Side-chain replacements in a minibinder against a MarR family regulator

The target was a MarR family winged helix-turn-helix transcriptional regulator from Actinomycetes, possibly a single domain of it, with this sequence: MPLDPVDALVQLSFVVQRAIATAGAAHDLSVVQVRMLGILRDREPGMLELGVHLGLDKSSVTGLVSRAEKRGLVRRSASPHDGRVVLVSLTAAGREVTERGEAEIRDRVFALTEHLTARQRAELTMLVGTIVGDESESGEREESGEREESGEREESGEREESGEREA

The starting design was a minibinder of 76 residues: MSRRQRRRLRLILILKPLVTRLARRLAKAVEQAARDAGGDEEVEEEADRIADGIYRAEDRATFRLSDLYFAVRNAR

Backbone model:
């Protein structure tokens, strides 16, 4: 019943992730597709770089990109600096879907705070900014959605089980 | 919170990344099976639909695990 800070952050991450998934489903997108499109809004990464950001191996990110390309949301092109590097970018249709989805995510996430006063929202923003500011020095590779900070840290083998990574 | 309750919460947090890993392997296997079947466009299009569906099912399963987490955390 008492909510400590770690449990609070874990539970918050679950409700935020649901908002993202709900917005994505309205556009026939999975969470991983929403994350990919969000990265592409600001960048045109190489295929392998995109996979690193998403936590996917090469074949998985290639399949993800191929399916998005067939839907007309992204396209591949050769890098002007190295023709062997495949860049991934949004199409005009992909940008429109991405921007609408992000607006919906913003609305849904803001609604999670509807019972807070404006002062409490400002305090929350400040505290979260401190947390993610510390993480931004090392967390630029974390756009993996919460980086699964609560889950990933616990089961990523830190735990006592040292030999049982059956994954 | 009880020791049993903490163990259950930890197990749920372990299960979420396992669901993700399974979904990725299944989607890859479906795509590979379609390629191995000789490149029939209808087969490949169906495989694409299945792969996308697997990722959306992953989303739903992990949300159900999140709901279970809340239920265990707040159990009375």
């Amino acid at each position: 019943m008492p909510l400590d800070p770690v449990d609070a952050l874990v539970q918050l991450s679950f409700v935020v992730q649901r908002a993202i998934a709900t917005a994505g489903a309205a556009h026939d997108l999975s969470v991983v597709q929403v994350r990919m499109l969000g990265i592409l809004r600001d960048r045109e990464p190489g295929m392998l770089e995109l996979g690193v950001h998403l936590g996917l191996d090469k074949s998985s990110v290639t399949g993800l990109v191929s399916r998005a390309e067939k839907r007309g949301l992204v396209r591949r092109s050769a890098s002007p600096h190295d023709g062997r590097v495949v860049l991934v970018s949004l199409t005009a249709a992909g940008r429109e879907v991405t921007e609408r989805g992000e607006a919906e995510i913003r609305d849904r996430v803001f609604a999670l705070t509807e019972h807070l006063t404006a002062r409490q929202r400002a305090e929350l923003t400040m505290l979260v900014g401190t947390i993610v500011g510390d993480e931004s020095e090392s967390g630029e590779r974390e756009e993996s959605g919460e980086r699964e900070e609560s889950g990933e840290r616990e089961e990523s083998g830190e735990r006592e089980e040292s030999g049982e990574r059956e994954a | 919170m009880s020791r049993r309750q903490r163990r259950r919460l930890r197990l749920i947090l372990i299960l979420k990344p396992l669901v993700t890993r399974l979904a990725r392997r299944l989607a890859k296997a479906v795509e590979q099976a379609a390629r191995d079947a000789g490149g029939d466009e209808e087969v490949e299009e169906e495989a694409d639909r299945i792969a996308d569906g697997i990722y959306r099912a992953e989303d739903r399963a992990t949300f159900r695990l999140s709901d279970l987490y809340f239920a265990v955390r707040n159990a009375r």

All structures and outcomes described here were computed predictions, and none was tested by experiment.

The site ran from a target helix bearing Asp7, Val10, Gln11, Phe14 and Arg18, across the stretch from Asp28 to Val32, to a loop containing Leu56 and Asp57 and a basic helix bearing Arg67 and Lys70. The binder's first helix met target Phe14, the loop and Arg67, while its second helix spanned the site from Lys70 to Asp7. Each round made one replacement in the current lead, meaning the best design up to that point.

In round 1, binder Arg24 was changed to Gln, and predicted binding to the target improved. On the first helix, the arginine had rested against target Leu56 and hydrogen bonded to the backbone of Gly55, but it had also held a positive charge near target Arg35. Glutamine kept the Leu56 contact and gave up the hydrogen bond. Elsewhere, binder Asp52 and Ser66 gained hydrogen bonds to target Gln33 and Arg18, respectively. Relief of charge repulsion may have outweighed the lost bond, and this variant became the current lead.

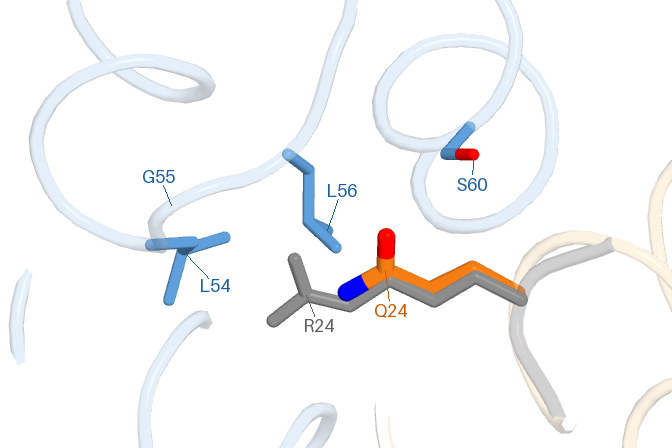
Binder Arg24 to Gln, with the old side chain in gray, the new one in orange, and target Leu54, Gly55, Leu56 and Ser60 in blue. Here and below, any dashes link polar atoms that lie close in one sampled model; the text follows the consensus of the predictions, so the two can differ.

For the binder carrying Asp48 to Lys in round 2, the modelled association was strongly disfavored relative to the current lead. The aspartate, on the second helix, had lain against target Arg67 and formed a salt bridge with Lys70. The variant could not be placed reliably on the target, so its contacts were unknown. Reversing the charge beside two basic residues probably turned attraction into repulsion. Asp48 stayed.

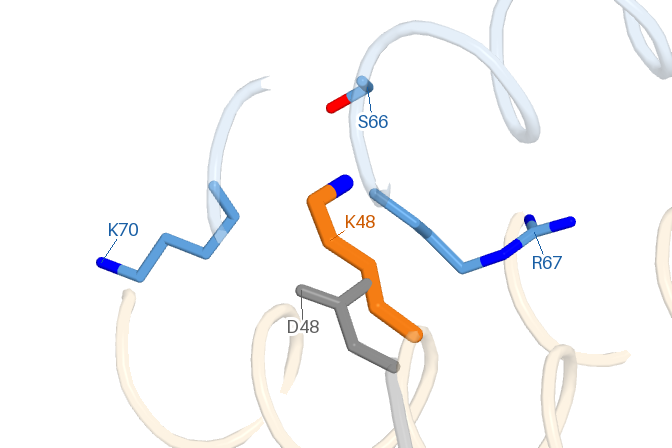
Binder Asp48 to Lys, shown with target Ser66, Arg67 and Lys70.

The Glu44 to Asp variant of round 3 was predicted to bind about as well as the current lead. This second-helix glutamate had only grazed target Lys70, and the shorter aspartate made no lasting contact. The hydrogen bond from binder Ser66 to target Arg18 also disappeared. Neither interaction seemed to contribute much, and Glu44 was retained.

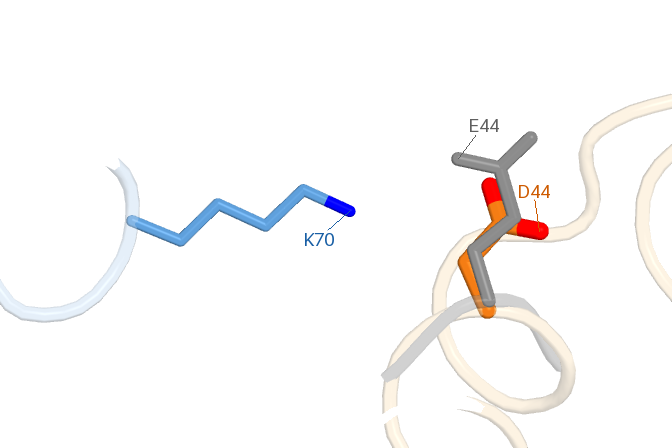
Binder Glu44 to Asp, shown with target Lys70.

When Ser66 to Gly was introduced into the binder in round 4, computed binding improved. The serine, on the second helix, had touched target Phe14 and hydrogen bonded to Arg18, whereas glycine only brushed Phe14. Binder Thr62 now settled against that ring, and binder Phe70 lost contact with it. Glycine usually costs a helix some stability, but removing the side chain here may have let the helix sit more comfortably over the bulky target residue. Gly66 joined Gln24 in the current lead.

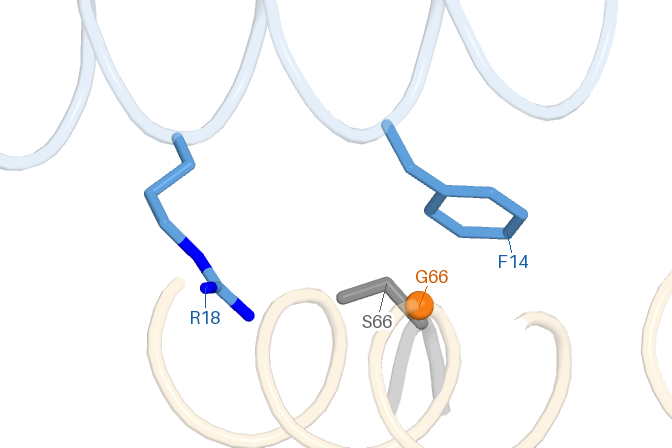
Binder Ser66 to Gly, shown with target Phe14 and Arg18.

With binder Tyr69 changed to Gln in round 5, the predicted association was much less favorable. From the second helix, the tyrosine had covered target Val10, Gln11 and Phe14 and hydrogen bonded to Asp7. Glutamine still reached Val10 and Phe14 but lost the other partners, and binder Arg73 lost a hydrogen bond to the backbone of target Pro2. A flexible amide apparently could not stand in for a broad ring with a hydroxyl at its tip. The replacement was dropped.

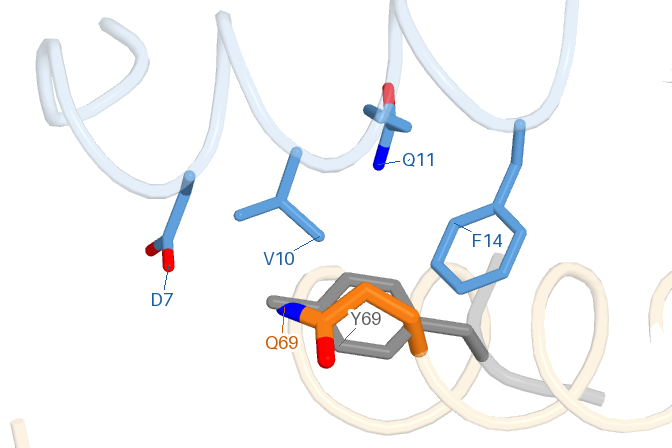
Binder Tyr69 to Gln, shown with target Asp7, Val10, Gln11 and Phe14.

The Ile12 to Leu variant of round 6 was expected to bind more weakly than the current lead. Neither side chain at this first-helix position made a persistent contact with the target, so direct contacts did not explain the result. The bond between binder Arg73 and the target Pro2 backbone was again lost, perhaps through a small change in the binder's own packing. Ile12 remained.

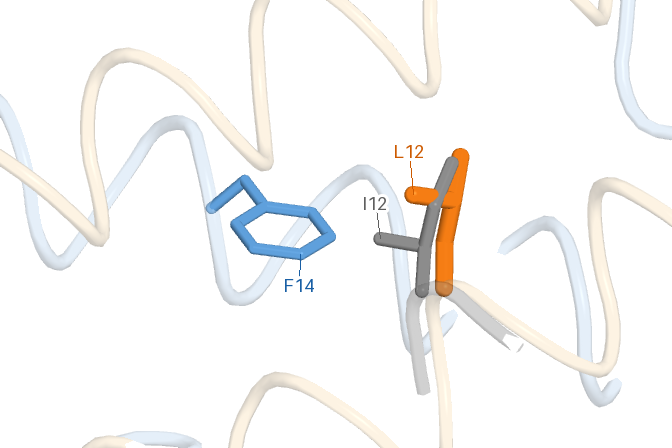
Binder Ile12 to Leu, shown with target Phe14.

When round 7 changed binder Gln24 to Ser, modelled binding weakened. Serine exchanged the packing against target Leu56 for a hydrogen bond to Ser60. Farther away, binder Asp59 gained contact with target Ala21, and binder Phe70 came away from target Gln11. Serine may have been too short to reach the leucine, and its new hydrogen bond did not appear to compensate. The current lead kept Gln24.

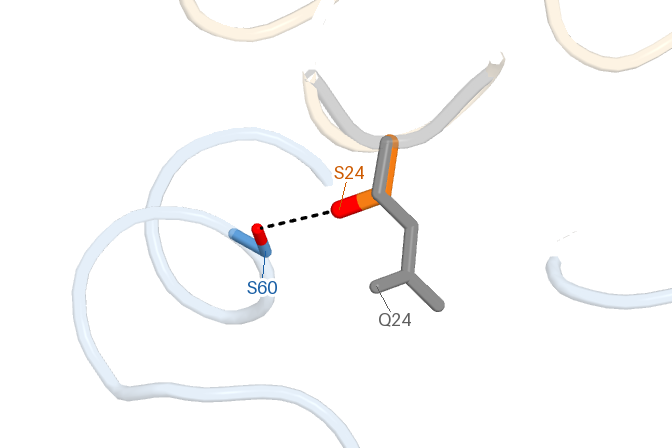
Binder Gln24 to Ser, shown with target Ser60 and with the old binder overlaid on the new pose.

For the binder carrying Gln24 to Met in round 8, the computed association was also disfavored. Methionine preserved the contact with target Leu56 and added one with Ser60, while binder Asp59 again met target Ala21. Lost packing therefore could not account for the outcome. Taken with arginine and serine, it suggested that this position suited a neutral, polar side chain long enough to reach Leu56. Glutamine stayed in place.

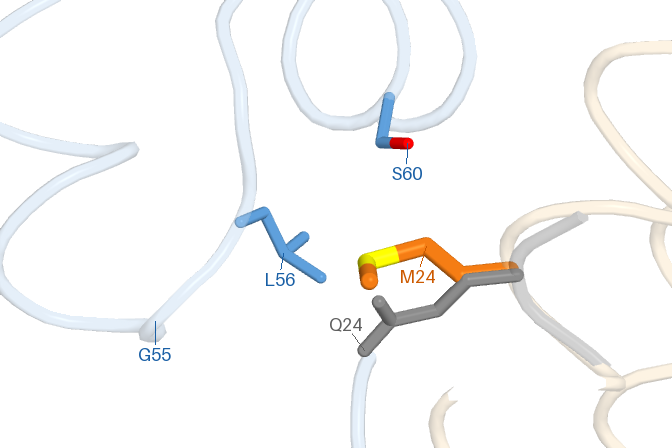
Binder Gln24 to Met, shown with target Gly55, Leu56 and Ser60.

All told, the Phe70 to Gln variant of round 9 showed about the same predicted binding as the current lead. The phenylalanine, on the binder's second helix, had leaned on target Gln11, which the glutamine scarcely reached. Unlike the neighboring Tyr69, this aromatic residue seemed dispensable. With no clear gain, the replacement was not carried forward.

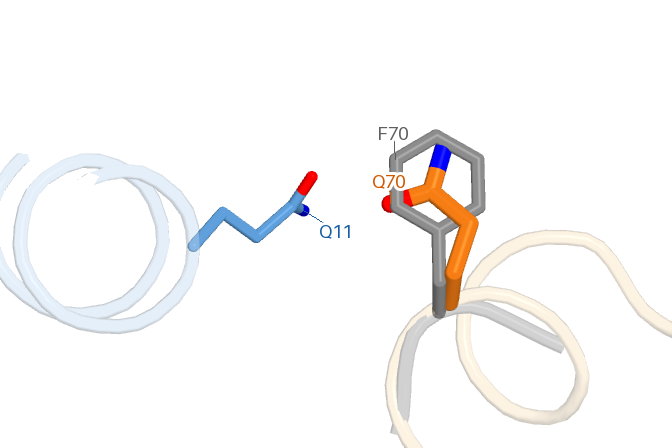
Binder Phe70 to Gln, shown with target Gln11.

When Asn74 to Leu was introduced in round 10, predicted binding weakened greatly. The asparagine, near the end of the binder's second helix, had no consistent target partner, and the leucine variant yielded no trustworthy bound arrangement. The contacts offered no explanation for so large a loss. Asn74 was kept.

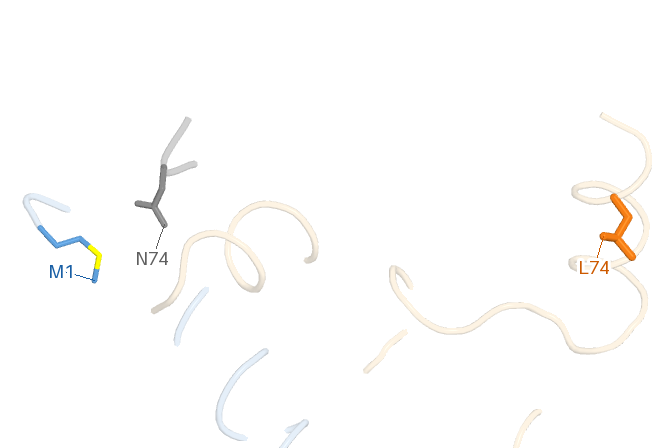
Binder Asn74 to Leu, shown with target Met1 and with the variant overlaid on the earlier design's pose.

For the binder carrying Tyr69 to Ala in round 11, the modelled association was far less favorable than for the current lead. Alanine held none of the tyrosine's contacts with target Asp7, Val10, Gln11 and Phe14. Binder Arg73 also lost its bond to the target Pro2 backbone and its packing against Asp7, although binder Met1 now touched Asp7. As with glutamine, removing the ring appeared to unsettle a neighbor as well as empty its own site. Tyr69 stayed.

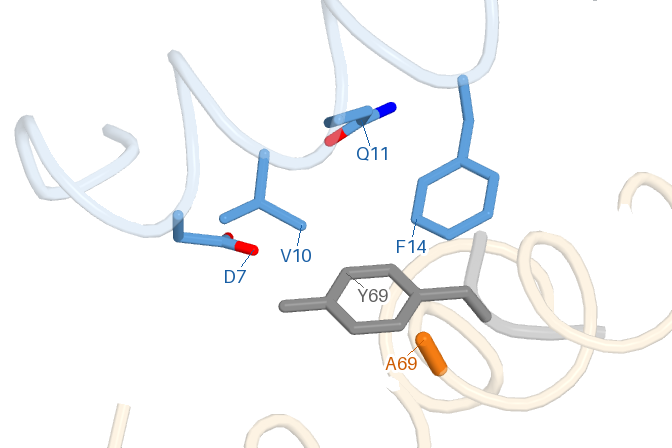
Binder Tyr69 to Ala, shown with target Asp7, Val10, Gln11 and Phe14.

The Lys28 to Arg variant of round 12 was computed to bind much as the current lead did. On the binder's first helix, arginine preserved the lysine's salt bridge with target Asp57, packed against Asp57 and Ser59, and hydrogen bonded to Ser60. The shared charge pair was probably what mattered, since the added contacts brought no clear benefit. Lys28 was retained.

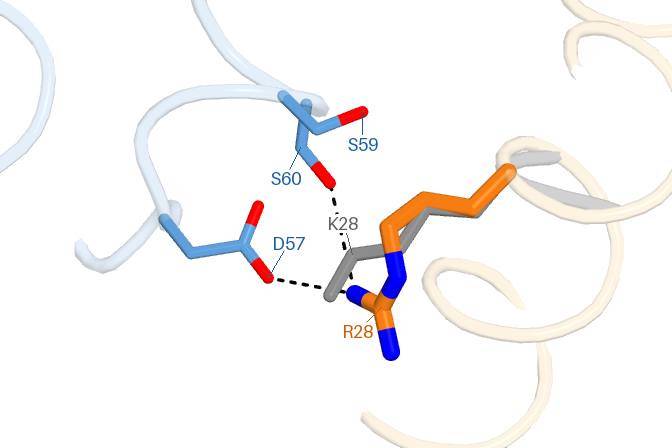
Binder Lys28 to Arg, shown with target Asp57, Ser59 and Ser60 and with the old binder overlaid on the new pose.

When binder Phe63 was changed to Asp in round 13, predicted binding improved. The second-helix phenylalanine had lain against target Arg18 and Ala21. Aspartate gave up Ala21 but stayed against Arg18 and formed a salt bridge with it, alongside the one from binder Asp67. Binder Arg56 also gained contact with target Leu29. An aromatic ring can pair well with arginine, but here a complementary charge seemed the better partner. Asp63 was carried forward with Gln24 and Gly66.

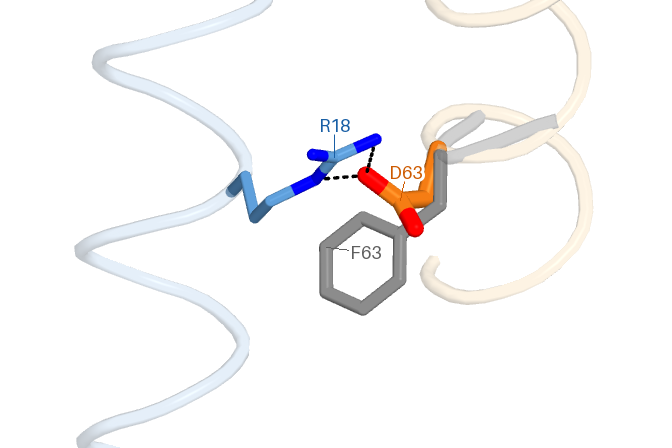
Binder Phe63 to Asp, shown with target Arg18 and with the old binder overlaid on the new pose.

For the binder carrying Ala51 to Trp in round 14, the computed association was disfavored relative to the current lead. The small second-helix alanine had fitted against target Arg67. Tryptophan touched both Arg67 and Leu64, but the binder shifted on the target. Binder Glu44 and Asp48 gained salt bridges to target Lys70 and Arg67, respectively, while binder Asp52 lost its hydrogen bond to target Gln33. The large ring may have forced a poorer overall fit despite the new contacts, and Ala51 remained.

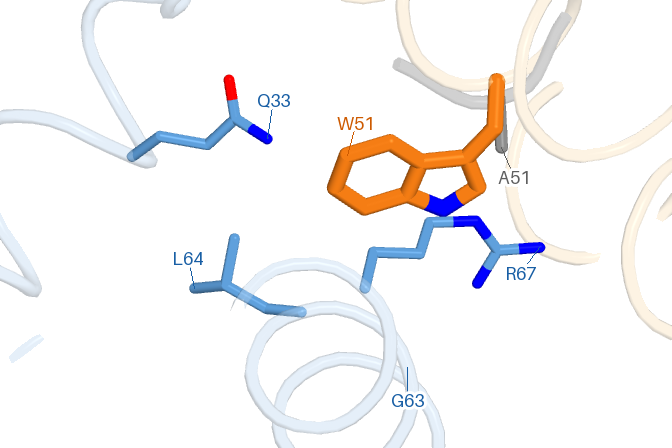
Binder Ala51 to Trp, shown with target Gln33, Gly63, Leu64 and Arg67.

On balance, the Phe70 to Arg variant of round 15 was predicted to bind on par with the current lead. By then the binder's phenylalanine only skimmed target Gln11. Arginine placed a positive charge near target Arg18, and binder Arg56 lost its packing against target Asp28. The like charge carried little apparent cost, possibly because a flexible side chain at the edge of an interface can turn toward solvent. The replacement was not adopted.

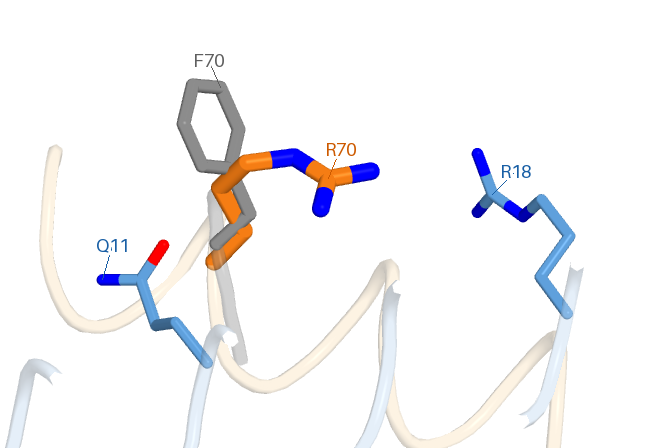
Binder Phe70 to Arg, shown with target Gln11 and Arg18.

The best design overall was the lead from round 13, which combined Arg24 to Gln, Phe63 to Asp and Ser66 to Gly. Its predicted binding was far better than that of the starting design, and its interface was modelled with confidence. Its sequence was: MSRRQRRRLRLILILKPLVTRLAQRLAKAVEQAARDAGGDEEVEEEADRIADGIYRAEDRATDRLGDLYFAVRNAR

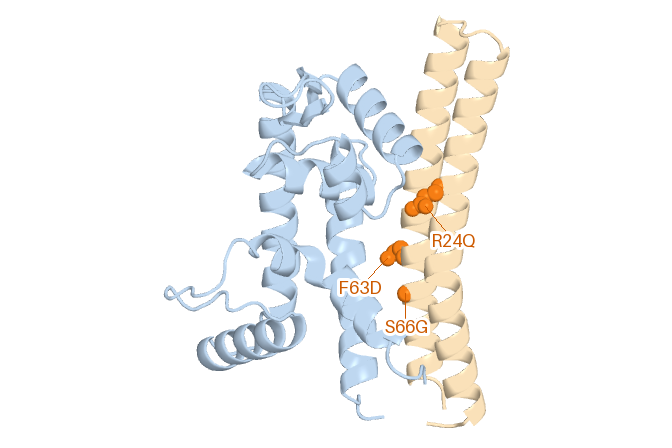
The whole final complex, with the target in pale blue, the binder in pale orange, and the side chains that differ from the start as orange spheres.

Against this target, the predictions favored a tyrosine at binder position 69, lying across target Val10, Gln11 and Phe14 and bonding to Asp7. They also favored acidic residues opposite the target's basic ones: binder Asp48 beside target Arg67 and Lys70, and binder Asp63 beside target Arg18. Small residues did better at two positions, with glycine preferred to serine at 66 and alanine to tryptophan at 51. Glutamine was the best residue tried at position 24, facing target Leu56. Either lysine or arginine served at 28, opposite target Asp57, and position 70 tolerated both replacements tried.

Other contacts in the final model were never tested by replacement. They included salt bridges from binder Glu31 and Asp52 to target Arg67, binder Arg56 to target Asp28, binder Asp67 to target Arg18, and binder Arg73 to target Asp7. Binder Lys16 and Thr62 met target Phe14, while binder Tyr55 and Asp59 covered target Ser30 to Val32.

The predictions argued against positive charge at binder positions 24 and 48, a bulky ring at 51, and loss of the tyrosine at 69. They also disfavored leucine in place of binder Ile12 or Asn74, even though neither original residue made steady contact with the target.